# Side-chain swaps in a minibinder against a bacterial PIN domain protein

The binder covers a surface of a bacterial PIN domain-containing protein where helices meet neighbouring loops. Nonpolar side chains line this patch, alongside polar and acidic ones. The binder is a helical miniprotein of 63 residues.

Target sequence: MLLLDTCTLLWLVLDQDKLSARAKEAIQKNRASLFVSGISGFEVALLVKKGQLQLPISPNLWMQNCLRLHGLGEIPISIEVASQSVFLKEIHKDPADRFIIATAIANKLSILTPDKKIAEYSHVKVIW

Starting binder: MRRSLQELMFMSPDELAAYFRESGRSLEALIDEELAANPGGDPAEKRRKYRRYIASKLAKVAQ

Structure prediction before any mutation:
């Protein structure tokens, strides 16, 4: 069961050549068990607001259609995840990454991400 | 198989390029169908945004 970070989600749809061979293999092997955090909705919307991502429909609709068409499950941000993200080791990460890490720990998911700092957390398995 | 514009938006760049090549379908006709099925807003602005999104994705195809 895999949790995609926001970057991996965007590459899956928009630029699959940026996915590693191992990431592509993991996605294929786990097609019925792929997830994204609700925080990725915040990150996509922020990229659109900043002009760094251009979408022809609202970020909410784009994310909803993306989940449906790629068969991705959404894990909502729980109080447990939000509060536990504050107490993660200080590897100087932005709050969205900390929500993704806390989500993976709480749900015993491996994270599909190129981010080597996430791999430094001892309770997290990273695939890339 | 016949695909909607919404479905095409979530194909990888290589899949999308292959779809246009094999189907012979026009992007403008696909946008026409989408605008007819989902009215509201400024259709010229929506068309420009759809064109930009699809063109940007196709630009990622090698060659």

All structures and binding effects here are computed estimates, and only experiments could confirm them. Each variant carries swaps in the binder and is compared with the parent, the best design up to that point.

## Lysine in place of Tyr53

The variant with lysine in place of Tyr53 looks like a far worse binder than the parent in the prediction. In the binder's fourth helix, the tyrosine rests against target Leu14, Leu55 and Pro56 and hydrogen-bonds to target Trp62. With lysine, no reliable complex emerges, probably because a flexible, charged chain cannot replace a ring among nonpolar neighbours.

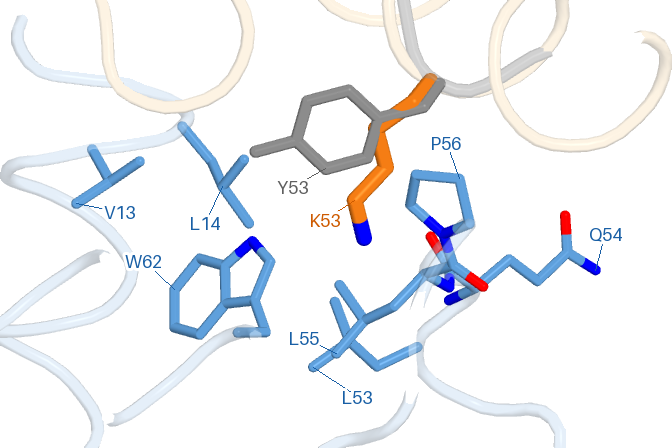
Lysine in place of Tyr53, laid onto the parent's pose near target Leu14, Leu55, Pro56 and Trp62, with the old side chain gray, the new one orange and target residues blue. Dashes in these pictures mark polar contacts in a single prediction; the text counts only contacts that most of the models share.

## Histidine in place of Phe10

With histidine in place of Phe10, the predicted result is a large loss relative to the parent. This first-helix phenylalanine lies against target Trp62, Asn65, Cys66 and Leu69, while its backbone hydrogen-bonds to target His70. The variant's position is uncertain. Histidine keeps a ring, but likely one too small and polar for this site.

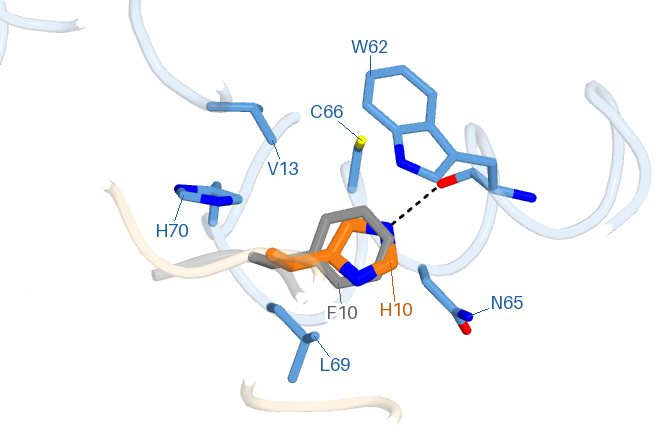
Histidine in place of Phe10, with target Trp62, Asn65, Cys66, Leu69 and His70.

## Phenylalanine in place of Tyr50, valine in place of Lys57

Once phenylalanine replaces Tyr50 and valine replaces Lys57, the binder is expected to bind far more weakly. Both sit in the fourth helix. Tyr50 covers target Pro56 and Ile57, while Lys57 lies along target Leu14 and hydrogen-bonds to the backbone of target Val13. Valine cannot make that bond, but this pair, which yields no dependable complex, does not separate the two effects.

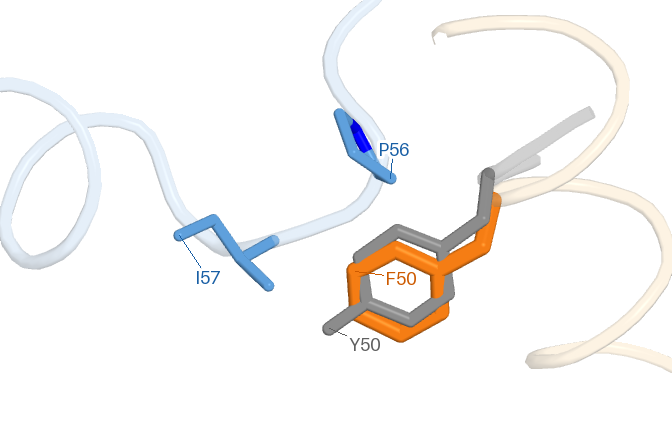
Phenylalanine in place of Tyr50, with target Pro56 and Ile57.

## Lysine in place of Met9

The variant with lysine in place of Met9 is predicted to associate far less readily than the parent. From the first helix, methionine leans on target Pro56 and Ile57. Lysine is similarly long, yet leaves the docking unresolved, suggesting that this nonpolar spot does not welcome a charge.

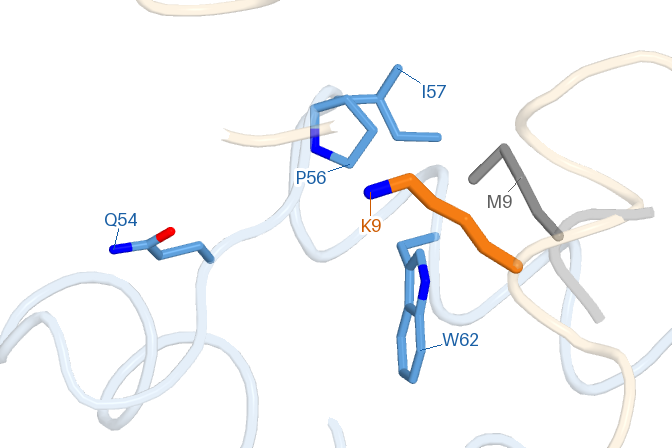
Lysine in place of Met9, with target Gln54, Pro56, Ile57 and Trp62.

## Glycine in place of Ser12

Glycine in place of Ser12 looks like a better binder in the model. The serine, in the loop after the first helix, presses on target Gln16, whereas glycine only grazes target Leu12, Val13 and Gln16. These contacts do not explain the gain, though glycine's backbone freedom may ease the turn. This variant becomes the parent.

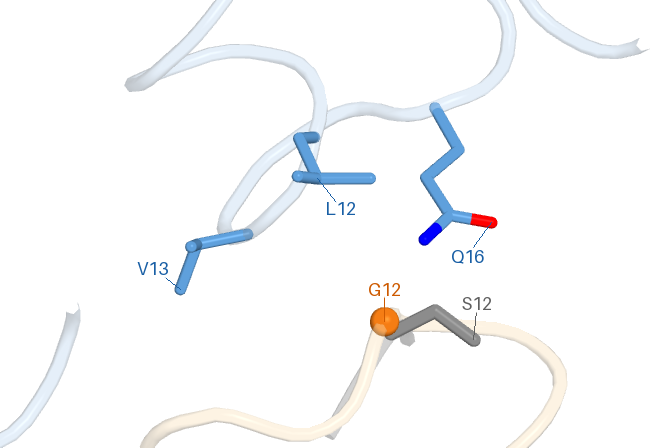
Glycine in place of Ser12, with target Leu12, Val13 and Gln16.

## Lysine in place of Glu7, alanine in place of Lys60

For lysine in place of Glu7 with alanine in place of Lys60, computed binding falls far below the parent's. Glu7, in the first helix, hardly reaches target Leu69. Lys60, in the fourth, lies against target Asp15 and forms a salt bridge with it. Losing that charge pair could explain why no clear complex forms, but the charge reversal at position 7 may also contribute.

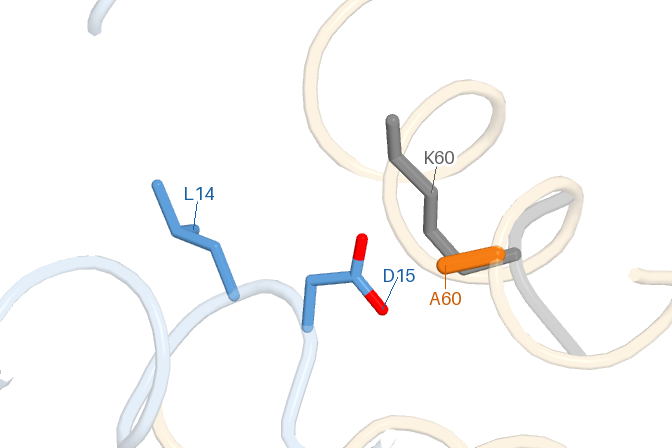
Alanine in place of Lys60, with target Leu14 and Asp15.

## Histidine in place of Phe10, threonine in place of Pro13

Once histidine replaces Phe10 and threonine replaces Pro13, the binder becomes much weaker in the prediction. In the parent, Pro13 of the second helix meets target Leu14 and Gln16. The variant cannot be placed reliably. Histidine alone was already damaging, so this says little about threonine.

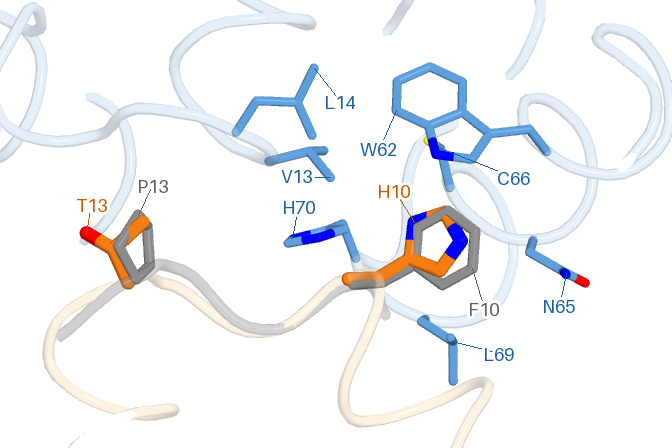
Histidine in place of Phe10 and threonine in place of Pro13, with target Val13, Leu14, Trp62 and Leu69.

## Phenylalanine in place of Tyr50

With only phenylalanine in place of Tyr50, the binder is expected to associate about as readily as the parent. Tyrosine here touches target Pro56, and phenylalanine touches both Pro56 and Ile57. The hydroxyl appears dispensable, which points to valine at 57 as the likelier cause of the earlier pair's loss. The parent keeps its tyrosine.

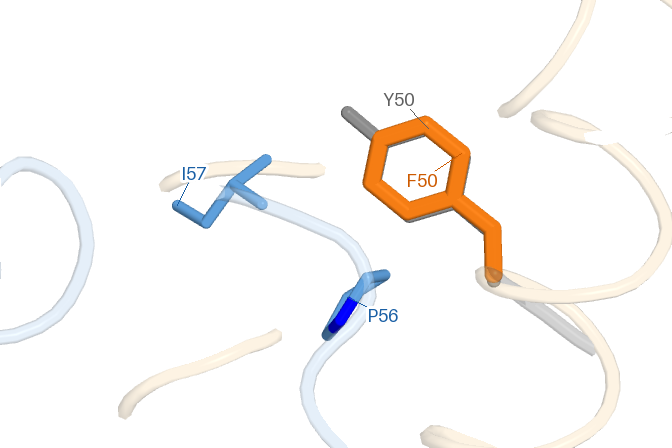
Phenylalanine in place of Tyr50, beside target Pro56 and Ile57.

## Lysine in place of Glu7, glutamine in place of Tyr50

The variant with lysine in place of Glu7 and glutamine in place of Tyr50 looks like a far worse binder in the model. Glutamine removes the ring that covers target Pro56, and no trustworthy arrangement remains. The ring may matter, but Lys7 also appeared in an earlier large loss, so neither swap can be singled out.

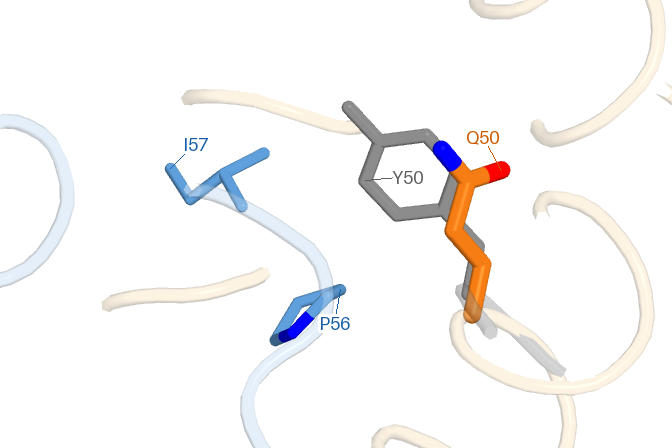
Glutamine in place of Tyr50, with target Pro56 and Ile57.

## Arginine in place of Asp14

With arginine in place of Asp14, the predicted result is a gain over the parent. The aspartate, in the binder's second helix, sits close to target Asp17, pairing like charges. Arginine forms a salt bridge with that residue, apparently turning repulsion into attraction. It joins Gly12 in the new parent.

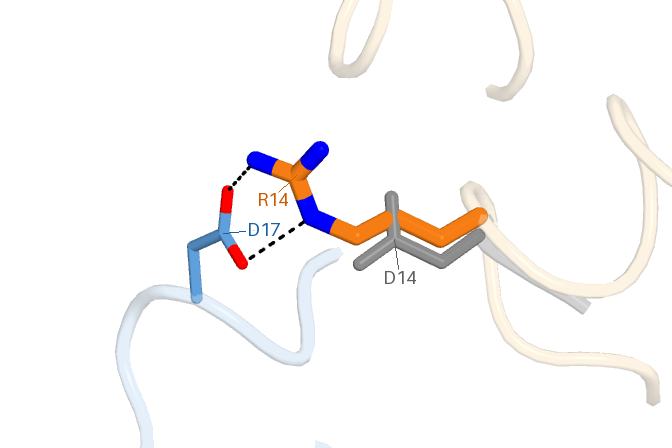
Arginine in place of Asp14, with target Asp17.

## Methionine in place of Lys57

Once methionine replaces Lys57, the binder is expected to be far weaker. Methionine could in principle still lie along target Leu14, but it has no amino group to bond with the backbone of target Val13. As with the pair containing valine, the binding mode is uncertain, suggesting that the polar tip matters.

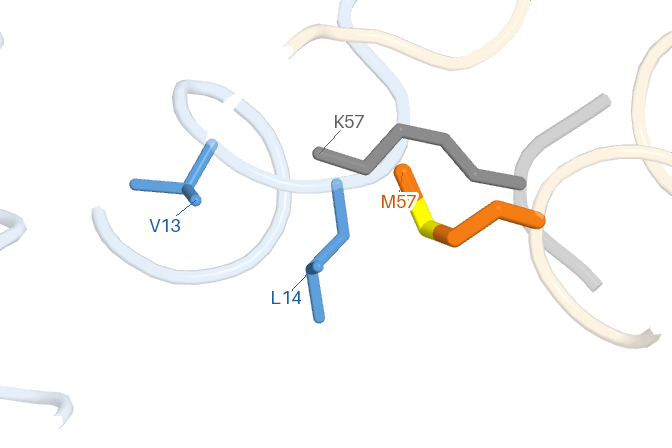
Methionine in place of Lys57, with target Val13 and Leu14.

## Threonine in place of Lys49

The variant with threonine in place of Lys49 is predicted to associate much less readily. Both side chains reach target Pro56 from the fourth helix. Elsewhere, binder Tyr50 loses touch with target Ile57, and binder Phe10 gains contact with target Val13. These small shifts do not account for so large a drop, though threonine's branched side chain may suit the helix poorly.

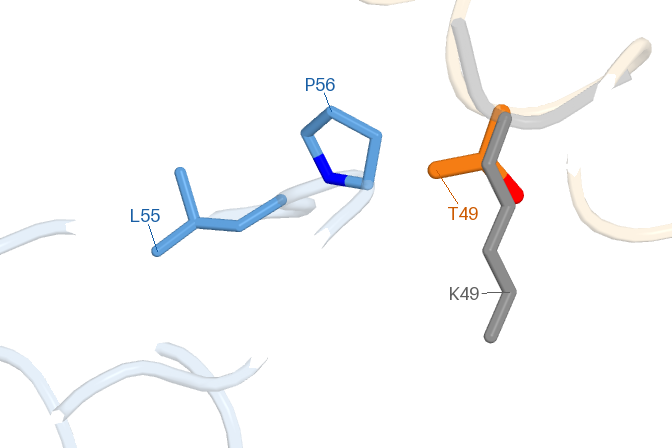
Threonine in place of Lys49, with target Leu55 and Pro56.

## Isoleucine in place of Tyr53

Isoleucine in place of Tyr53 looks like a far worse binder in the prediction. It is nonpolar, like target Leu14, Leu55 and Pro56, but offers neither a broad ring nor a hydrogen bond to target Trp62. No convincing complex results, so hydrophobicity alone seems insufficient.

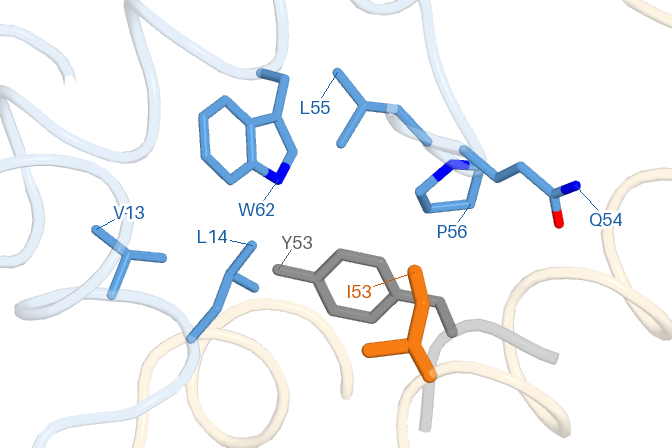
Isoleucine in place of Tyr53, with target Leu14, Leu55, Pro56 and Trp62.

## Isoleucine in place of Gln6, histidine in place of Arg52

For isoleucine in place of Gln6 with histidine in place of Arg52, computed binding improves on the parent. In the first helix, position 6 trades a hydrogen bond to target Asn65 for packing against it. In the fourth, histidine keeps both the packing and the hydrogen bond that arginine made with target Gln54. Binder Phe10 also gains contact with target Val13. A snugger fit may be responsible, but neither swap can claim the credit alone. Both pass into the new parent.

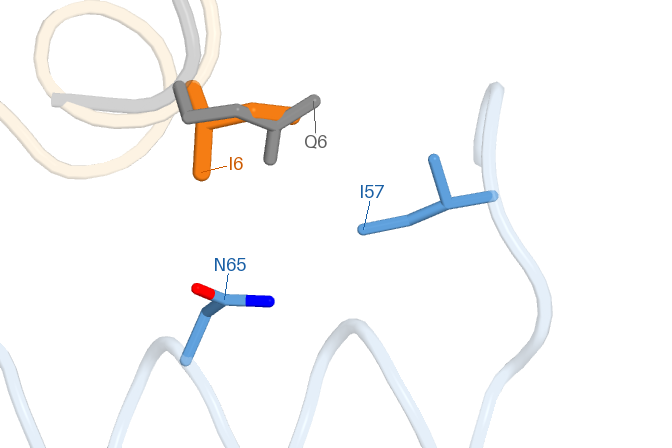
Isoleucine in place of Gln6, with target Ile57 and Asn65.

## Histidine in place of Met9, glutamine in place of Phe10

Once histidine replaces Met9 and glutamine replaces Phe10, predicted binding becomes far weaker. The parent's residues together cover a largely nonpolar stretch including target Pro56, Ile57, Trp62 and Leu69. Making both more polar leaves no well-defined complex, consistent with the earlier single swaps at these positions.

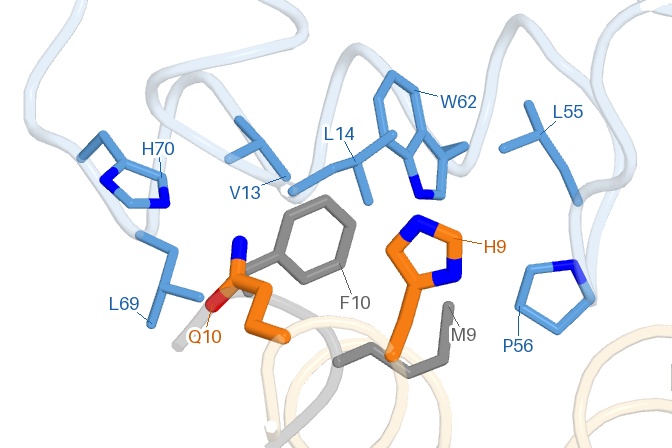
Histidine in place of Met9 and glutamine in place of Phe10, with target Pro56, Trp62, Leu69 and His70.

## Serine in place of Gly12, tyrosine in place of Pro13

The variant with serine in place of Gly12 and tyrosine in place of Pro13 is expected to associate less readily than the parent. Serine again presses on target Gln16. Tyrosine gives up proline's contact with target Leu14, instead resting on target Asp15 and hydrogen-bonding to target Asp17. Binder Phe10 also settles against target His70. The new contacts may not offset undoing the favourable glycine and losing the proline, whose separate effects are unknown here.

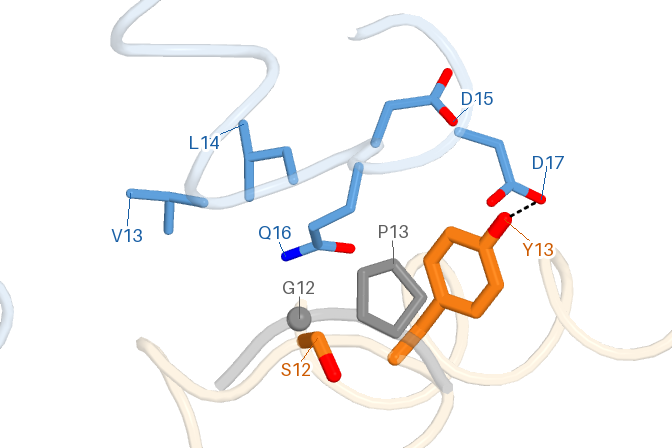
Serine in place of Gly12 and tyrosine in place of Pro13, with target Leu14, Asp15, Gln16 and Asp17.

## Phenylalanine in place of Tyr53

Phenylalanine in place of Tyr53 looks like a far worse binder in the model. The ring still lies against target Leu14, Leu55 and Pro56, and binder Phe10 adds packing on target His70, but the hydrogen bond to target Trp62 disappears. The hydroxyl that seems optional at position 50 therefore appears important at 53.

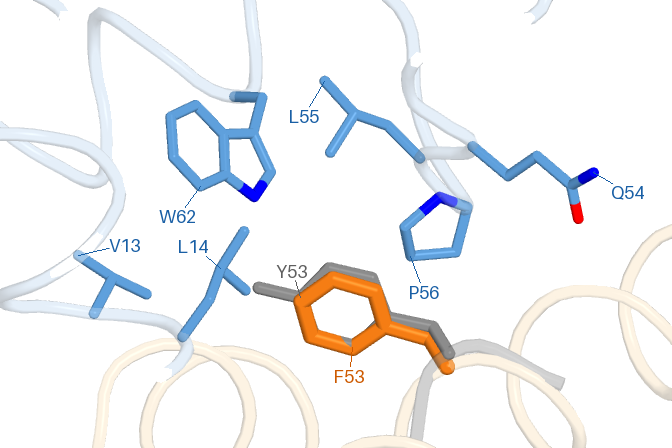
Phenylalanine in place of Tyr53, with target Leu14, Leu55, Pro56 and Trp62.

## What this target wants from a binder

The best design carries Ile6, Gly12, Arg14 and His52. It is predicted to bind far better than the starting binder, with a confidently modelled interface.

Final binder: MRRSLIELMFMGPRELAAYFRESGRSLEALIDEELAANPGGDPAEKRRKYRHYIASKLAKVAQ

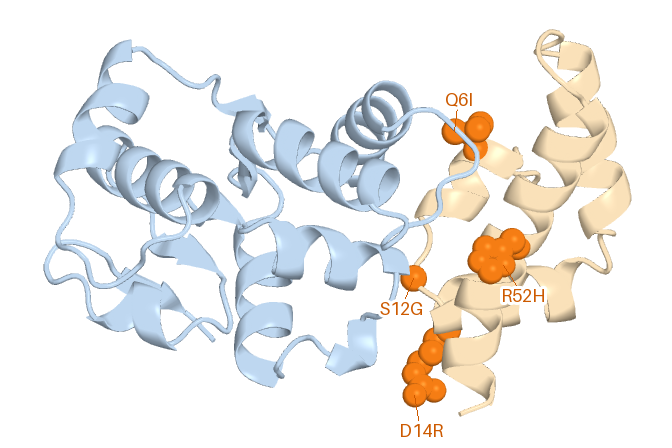
The final complex, with the target pale blue, the binder pale orange and the side chains that differ from the start as orange spheres.

The predictions favor a nonpolar core, with binder Met9 over target Pro56 and Ile57 and binder Phe10 against target Trp62 and Leu69. Position 53 appears to need tyrosine, supplying both a ring and a hydrogen bond to target Trp62. At position 50, tyrosine and phenylalanine serve about equally.

Around this core, they favor positive side chains on the binder: Arg14 facing target Asp17, Lys57 reaching the backbone of target Val13 and, less certainly, Lys60 facing target Asp15. They also prefer lysine to threonine at 49, glycine to serine at 12, and Ile6 with His52 as a pair.

The modelled results argue against polar or charged replacements at binder positions 9 and 10, an acid facing target Asp17, and swaps that strip the hydrogen-bonding tip from binder Tyr53 or Lys57.